Reading a minibinder's interface with a spider BAG domain protein

The surface this binder covers is made of two helical stretches and the loop between them, with hydrophobic side chains set among polar and charged ones. It belongs to a BAG domain-containing protein from the spider Araneus ventricosus, and the binder is a helical miniprotein of 73 residues. Every structure and every shift in binding described here is computed, and none has been checked by measurement.

Target: MDRAKAKRATVRQLFTKLVTKMESATELPINERFTKVNKVESLFDLKNQLIEKIDELKKLDNEIEAIIDINDLEGELIASDKYRKNGISCRTKIERCILLLEKESNVIPRNETRNNNDSNIGSSNRNR

Starting binder: SIYSEKERAEMIEFARYLIPAAYKVVDDEEEKSYYLSIALQLLKDIEYETISADEIFSKMRSVYFQIILGIPN

The predicted pose of the binder on its target:
Amino acid sequence: MDRAKAKRATVRQLFTKLVTKMESATELPINERFTKVNKVESLFDLKNQLIEKIDELKKLDNEIEAIIDINDLEGELIASDKYRKNGISCRTKIERCILLLEKESNVIPRNETRNNNDSNIGSSNRNR
Amino acid sequence: SIYSEKERAEMIEFARYLIPAAYKVVDDEEEKSYYLSIALQLLKDIEYETISADEIFSKMRSVYFQIILGIPN
């Protein structure tokens, strides 16, 4: 019990630090020398690290829940739920940020993909 | 001046991002001081134009990766 709780406390600290890193990384400015590609790669790396910590916490939570006194179980579940919700929220924010950045990249070469302003005026007009 | 107005603005914008990011992300007070000293030196280098824009951004990128991803130089 005590060893598993001590390990989980450390993993929880690392997880909280990772959440802070991801929040800072989503605010990274983009310019000619720090491109969307660089930002997406950083966010993807942090997302993978987040998933690893989430999975590790889930494993430790299950181990502790299996052996904890029933009288302590409710408090245990409430505390672990806080970390689980934070992980979901952070993962969702980073996935959304990556998706939006990749969509901007895919939209940029519009003149190359279809050249809708071309010979088919009717269809181009619907691009408003 | 060896920097365009756009390059100078981007350098300053990045520095304004890095300093708060270091304070948020780095737990150890000595590490915070270390990254602050690097950022202040970069601001001096920008002001006095002692190194190229490419070198400024390369150093800033290196600091970003150290702070956020834990990747050493």

The binder's first helix lies along the target from T20 to E32, while its third covers target residues R33, F34, S42 and L46. Each round makes one or more swaps in the best binder so far, called the reference, which begins as the starting design.

Round 1. As a result of A to F at position 21, predicted affinity is neither gained nor lost. The alanine in the first helix only grazes target S24, whereas the ring rests against both S24 and K21. Binder residues 67 and 68 gain backbone hydrogen bonds to target K21, but binder L69 leaves target S42 and L46. The gains and losses may cancel, and alanine stays.

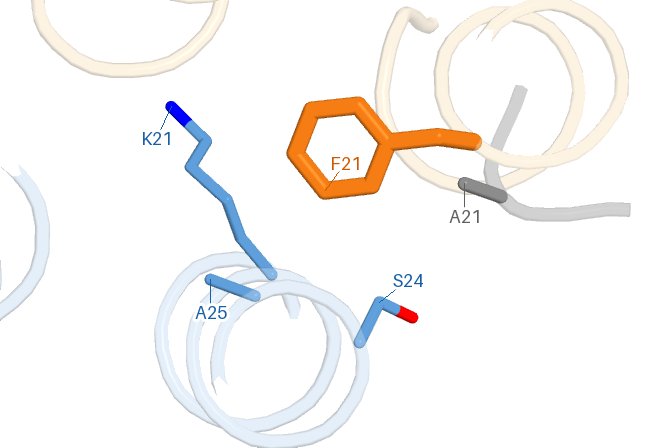
A to F at position 21 beside target K21, S24 and A25, with the old side chain gray, the new one orange and target residues blue. In every panel, a dashed line is a polar contact in that particular model; some don't hold up in repeat predictions, and the text doesn't count them.

Round 2. The effect of Q to K at position 41 on predicted binding is neutral. Neither side chain makes steady contact with the target from this spot in the second helix, which probably explains the indifference. Elsewhere, binder E10 comes near the like charge of target E32. The reference keeps its glutamine.

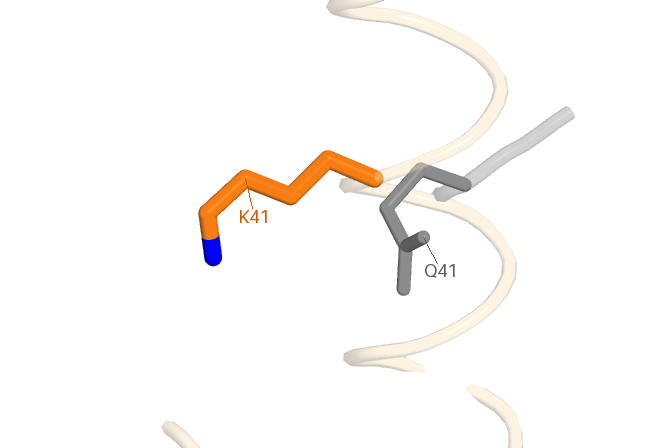
Q to K at position 41, with no target residue near enough to draw.

Round 3. For I to V at position 67, the computed verdict is affinity-neutral. Both residues merely brush target K21 from the third helix. Binder I68 loses its contact with target L46, and binder L69 with target D45, at no apparent cost. Isoleucine stays.

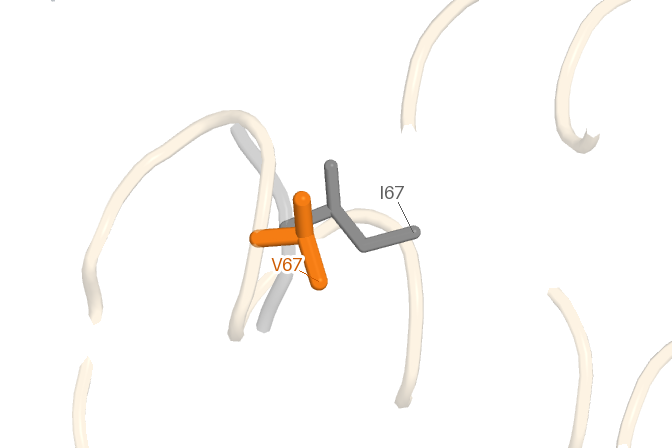
I to V at position 67, with no target residue in drawing range.

Round 4. Engineered into the reference, Y to M at position 64 is predicted to loosen binding sharply. The tyrosine, in the third helix, lies against target L28, F34 and S42 and hydrogen-bonds to S42. Methionine has neither the flat ring nor the hydroxyl, a likely reason for the drop, though the variant cannot be placed reliably on the target. The swap is discarded.

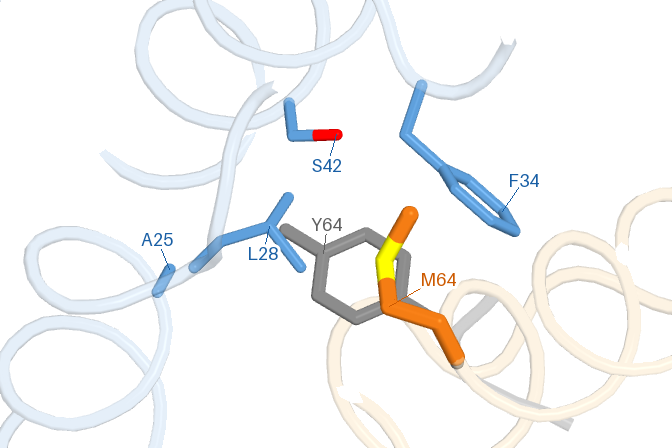
Y to M at position 64, with target A25, L28, F34 and S42.

Round 5. The model says Y to Q at position 17 greatly weakens the interface. This first-helix tyrosine spreads across target S24, E27, L28 and P29 and hydrogen-bonds to the backbone of S24. Glutamine can form hydrogen bonds but presumably cannot replace that broad face. Its binding mode is uncertain, and tyrosine stays.

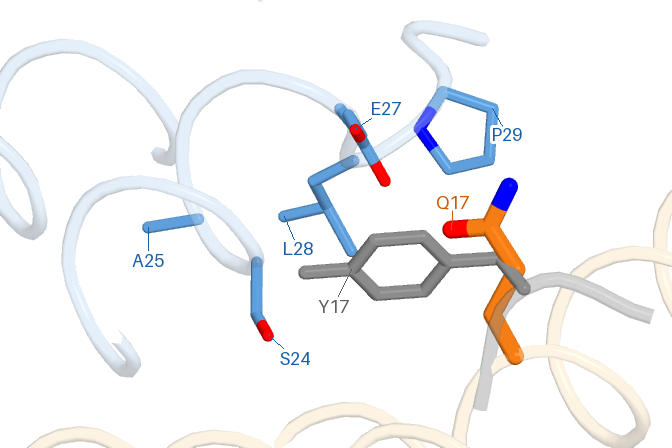
Y to Q at position 17, with target S24, A25, E27, L28 and P29.

Round 6. The variant with Y to A at position 17 is expected to bind less tightly than the reference. A methyl group offers little of the tyrosine's coverage of target S24 to P29 and has no hydroxyl. With no dependable model of the complex, it is unclear why the loss is milder than with glutamine. Alanine is dropped.

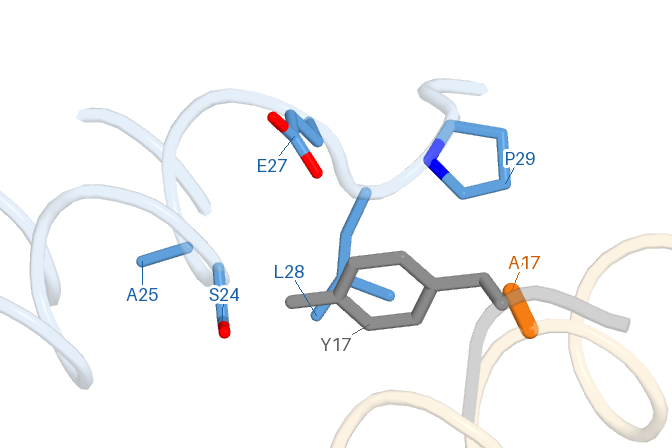
Y to A at position 17, with target S24, A25, E27, L28 and P29.

Round 7. With E to D at position 10, predicted affinity is gained. Both acids sit against target N31 from the first helix, and the salt bridge from binder K6 to target E32 disappears, so the contacts do not explain the gain. Perhaps the shorter side chain fits better beside the loop. D10 enters the reference.

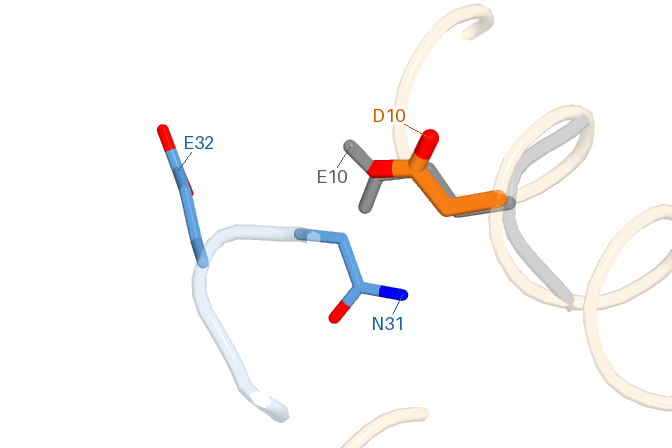
E to D at position 10, with target N31 and E32.

Round 8. The joint effect of A to L at position 53 and Y to I at position 64 is a large reduction in predicted binding. In the reference, binder A53 just reaches target R33, while binder Y64 engages target L28, F34 and S42. The variant has no trustworthy placement. Losing the tyrosine is a plausible cause given round 4, but the leucine's share is unknown. Neither swap is kept.

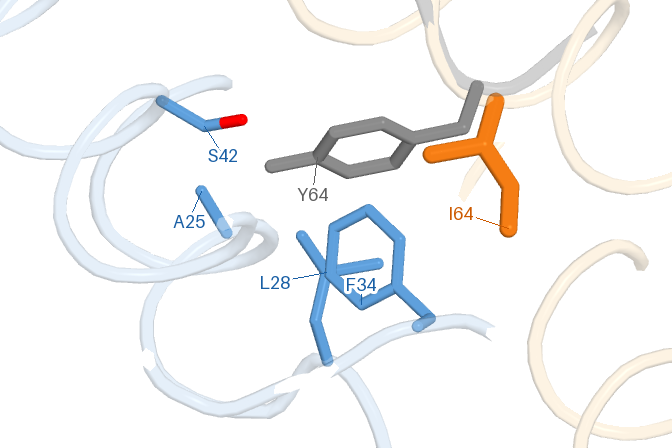
Y to I at position 64, with target A25, L28, F34 and S42.

Round 9. For D to N at position 10 with V to P at position 25, the computed verdict is strongly affinity-reducing. The first removes a charge beside target N31, and the second puts proline where valine meets target T20 and K21. Proline could distort this end of the first helix, but the complex is too uncertain to show it, and the swaps cannot be separated. Both are set aside.

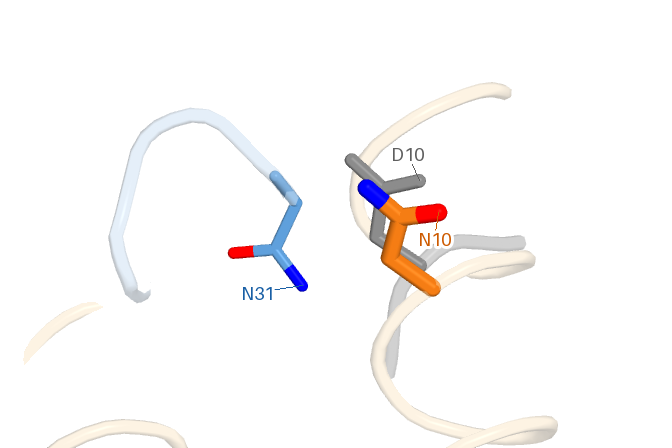
D to N at position 10 beside target N31, with the variant overlaid on the earlier design's pose.

Round 10. Introduced together, E to N at position 7 and Y to W at position 17 loosen predicted binding considerably. In the first helix, asparagine gives up the glutamate's salt bridge to target R33. Tryptophan retains the backbone hydrogen bond to target S24 and the contacts with S24, E27 and L28, but misses P29. The third helix also adjusts, with binder F65 moving from target F34 to N38. Either swap could be responsible, and neither is carried forward.

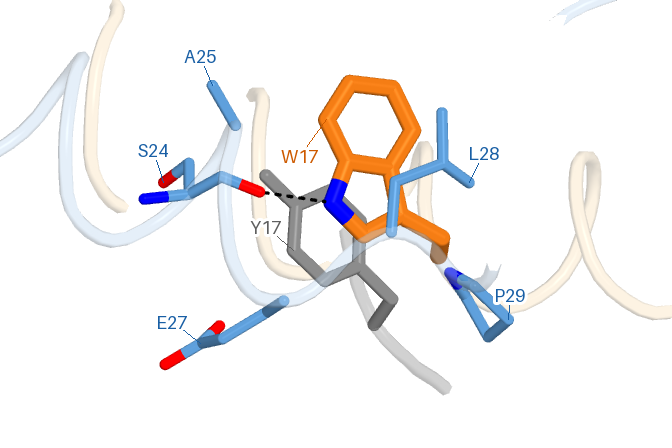
Y to W at position 17, with target S24, A25, E27, L28 and P29.

Round 11. The model says V to L at position 25 weakens the interface. Both side chains lie against target T20 and K21, so the contacts alone give no reason. Leucine is longer and branches farther from the backbone, which may suit this space less well. Valine stays.

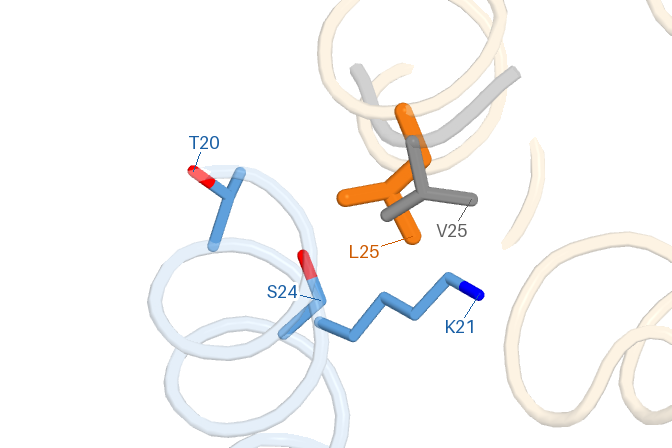
V to L at position 25, with target T20, K21 and S24.

Round 12. The variant with Y to L at position 17 should, by prediction, bind far less tightly than the reference. Leucine is hydrophobic but lacks the ring and hydroxyl that tyrosine presents to target S24 through P29, and no reliable complex emerges. Taken with glutamine and alanine, this suggests the site needs shape and polarity together. Tyrosine remains.

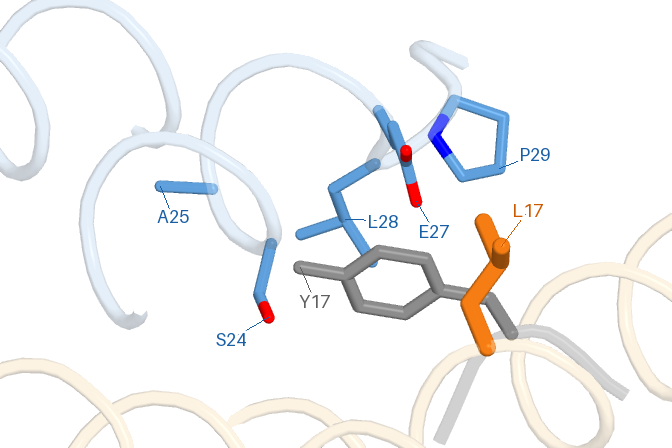
Y to L at position 17, with target S24, A25, E27, L28 and P29.

Round 13. As a result of V to T at position 25, predicted affinity rises. Threonine touches the same target residues, T20 and K21. It keeps valine's compact, branched shape, unlike leucine, and its hydroxyl may suit these polar neighbours, although no new hydrogen bond appears. T25 joins the reference.

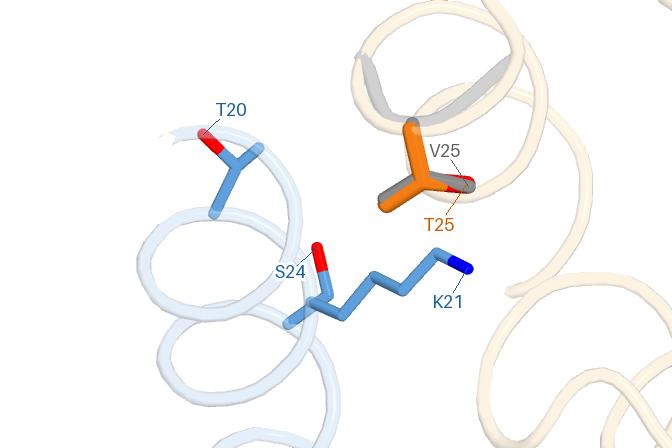
V to T at position 25, with target T20, K21 and S24.

Round 14. The combined effect of F to V at position 14 and A to L at position 39 is an improvement in predicted binding. In the first helix, valine keeps the phenylalanine's contact with target F34 but gives up L28. Position 39, in the second helix, has no steady target contact either way. New hydrogen bonds link binder E13 to target N31 and binder Y17 to target S24, and binder M60 reaches target F34. The smaller residue may let its neighbours settle closer, or leucine may steady the fold. Credit cannot be divided, and both swaps are kept.

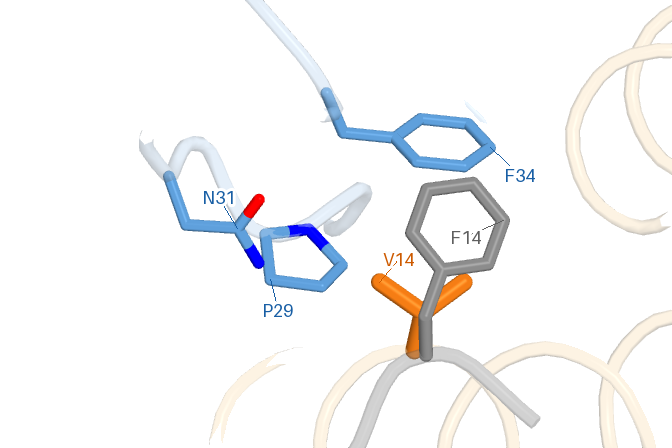
F to V at position 14 with target P29, N31 and F34, the old binder overlaid on the new pose.

Round 15. For K to R at position 24, the computed verdict is affinity-neutral. Lysine skims target T20 from the first helix, while arginine forms a salt bridge with target E27. However, binder Y17 loses a hydrogen bond to target S24 and binder I68 leaves target A25, possibly offsetting the new pairing. Lysine stays.

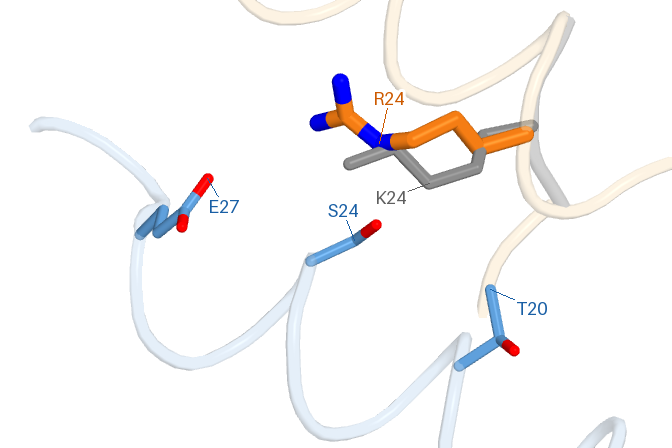
K to R at position 24, with target T20, S24 and E27.

Round 16. Engineered into the reference, F to M at position 65 tightens predicted binding. Phenylalanine rests on target S42 from the third helix, whereas methionine has no steady partner. Binder Y64 also loses target F34, and binder I68 loses target A25. These losses do not account for the gain, though a flexible side chain might be easier to accommodate here. M65 is kept.

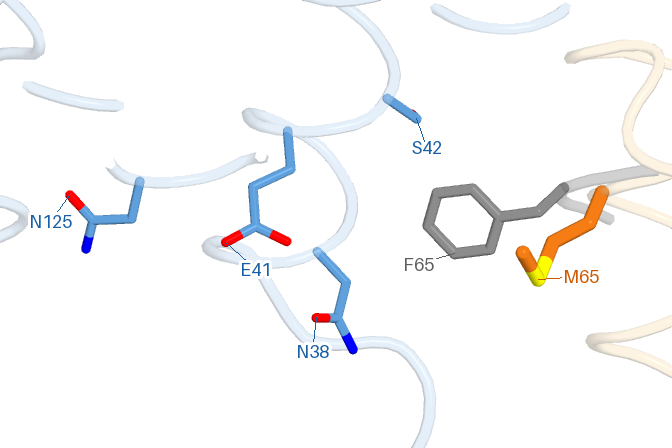
F to M at position 65, with target N38, E41, S42 and N125.

That last variant is the best design overall, carrying D10, V14, T25, L39 and M65. It is predicted to bind far better than the start, and its interface is modelled with confidence.

Final binder: SIYSEKERADMIEVARYLIPAAYKTVDDEEEKSYYLSILLQLLKDIEYETISADEIFSKMRSVYMQIILGIPN

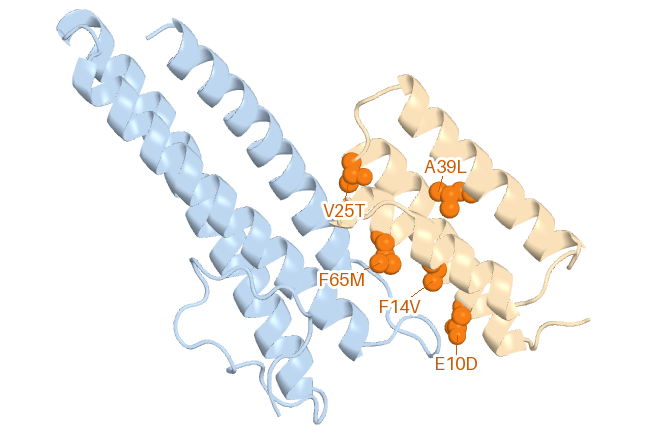
The final complex, with the target pale blue, the binder pale orange and side chains that differ from the start as orange spheres.

For this target, the predictions favor two binder tyrosines that each combine a broad ring with hydrogen bonding: Y17 across target S24, E27, L28 and P29, and Y64 against target L28 and S42. Binder V14, F57 and M60 give target F34 hydrophobic company, while binder I68 and L69 cover target L46. Complementary charges surround these contacts in the final model, with binder E7 and D54 at target R33, binder D27 at target K17 and binder K24 at target E27, though their individual worth is not established.

The predictions also favor compact side chains at the margins: aspartate at binder position 10 beside target N31, and threonine at 25 beside target T20 and K21. Methionine is preferred to phenylalanine at 65, and valine at 14 is supported only together with leucine at 39. They argue against replacing either tyrosine with a nonaromatic residue or lengthening position 25 to leucine, and against assuming that an added contact will raise predicted affinity.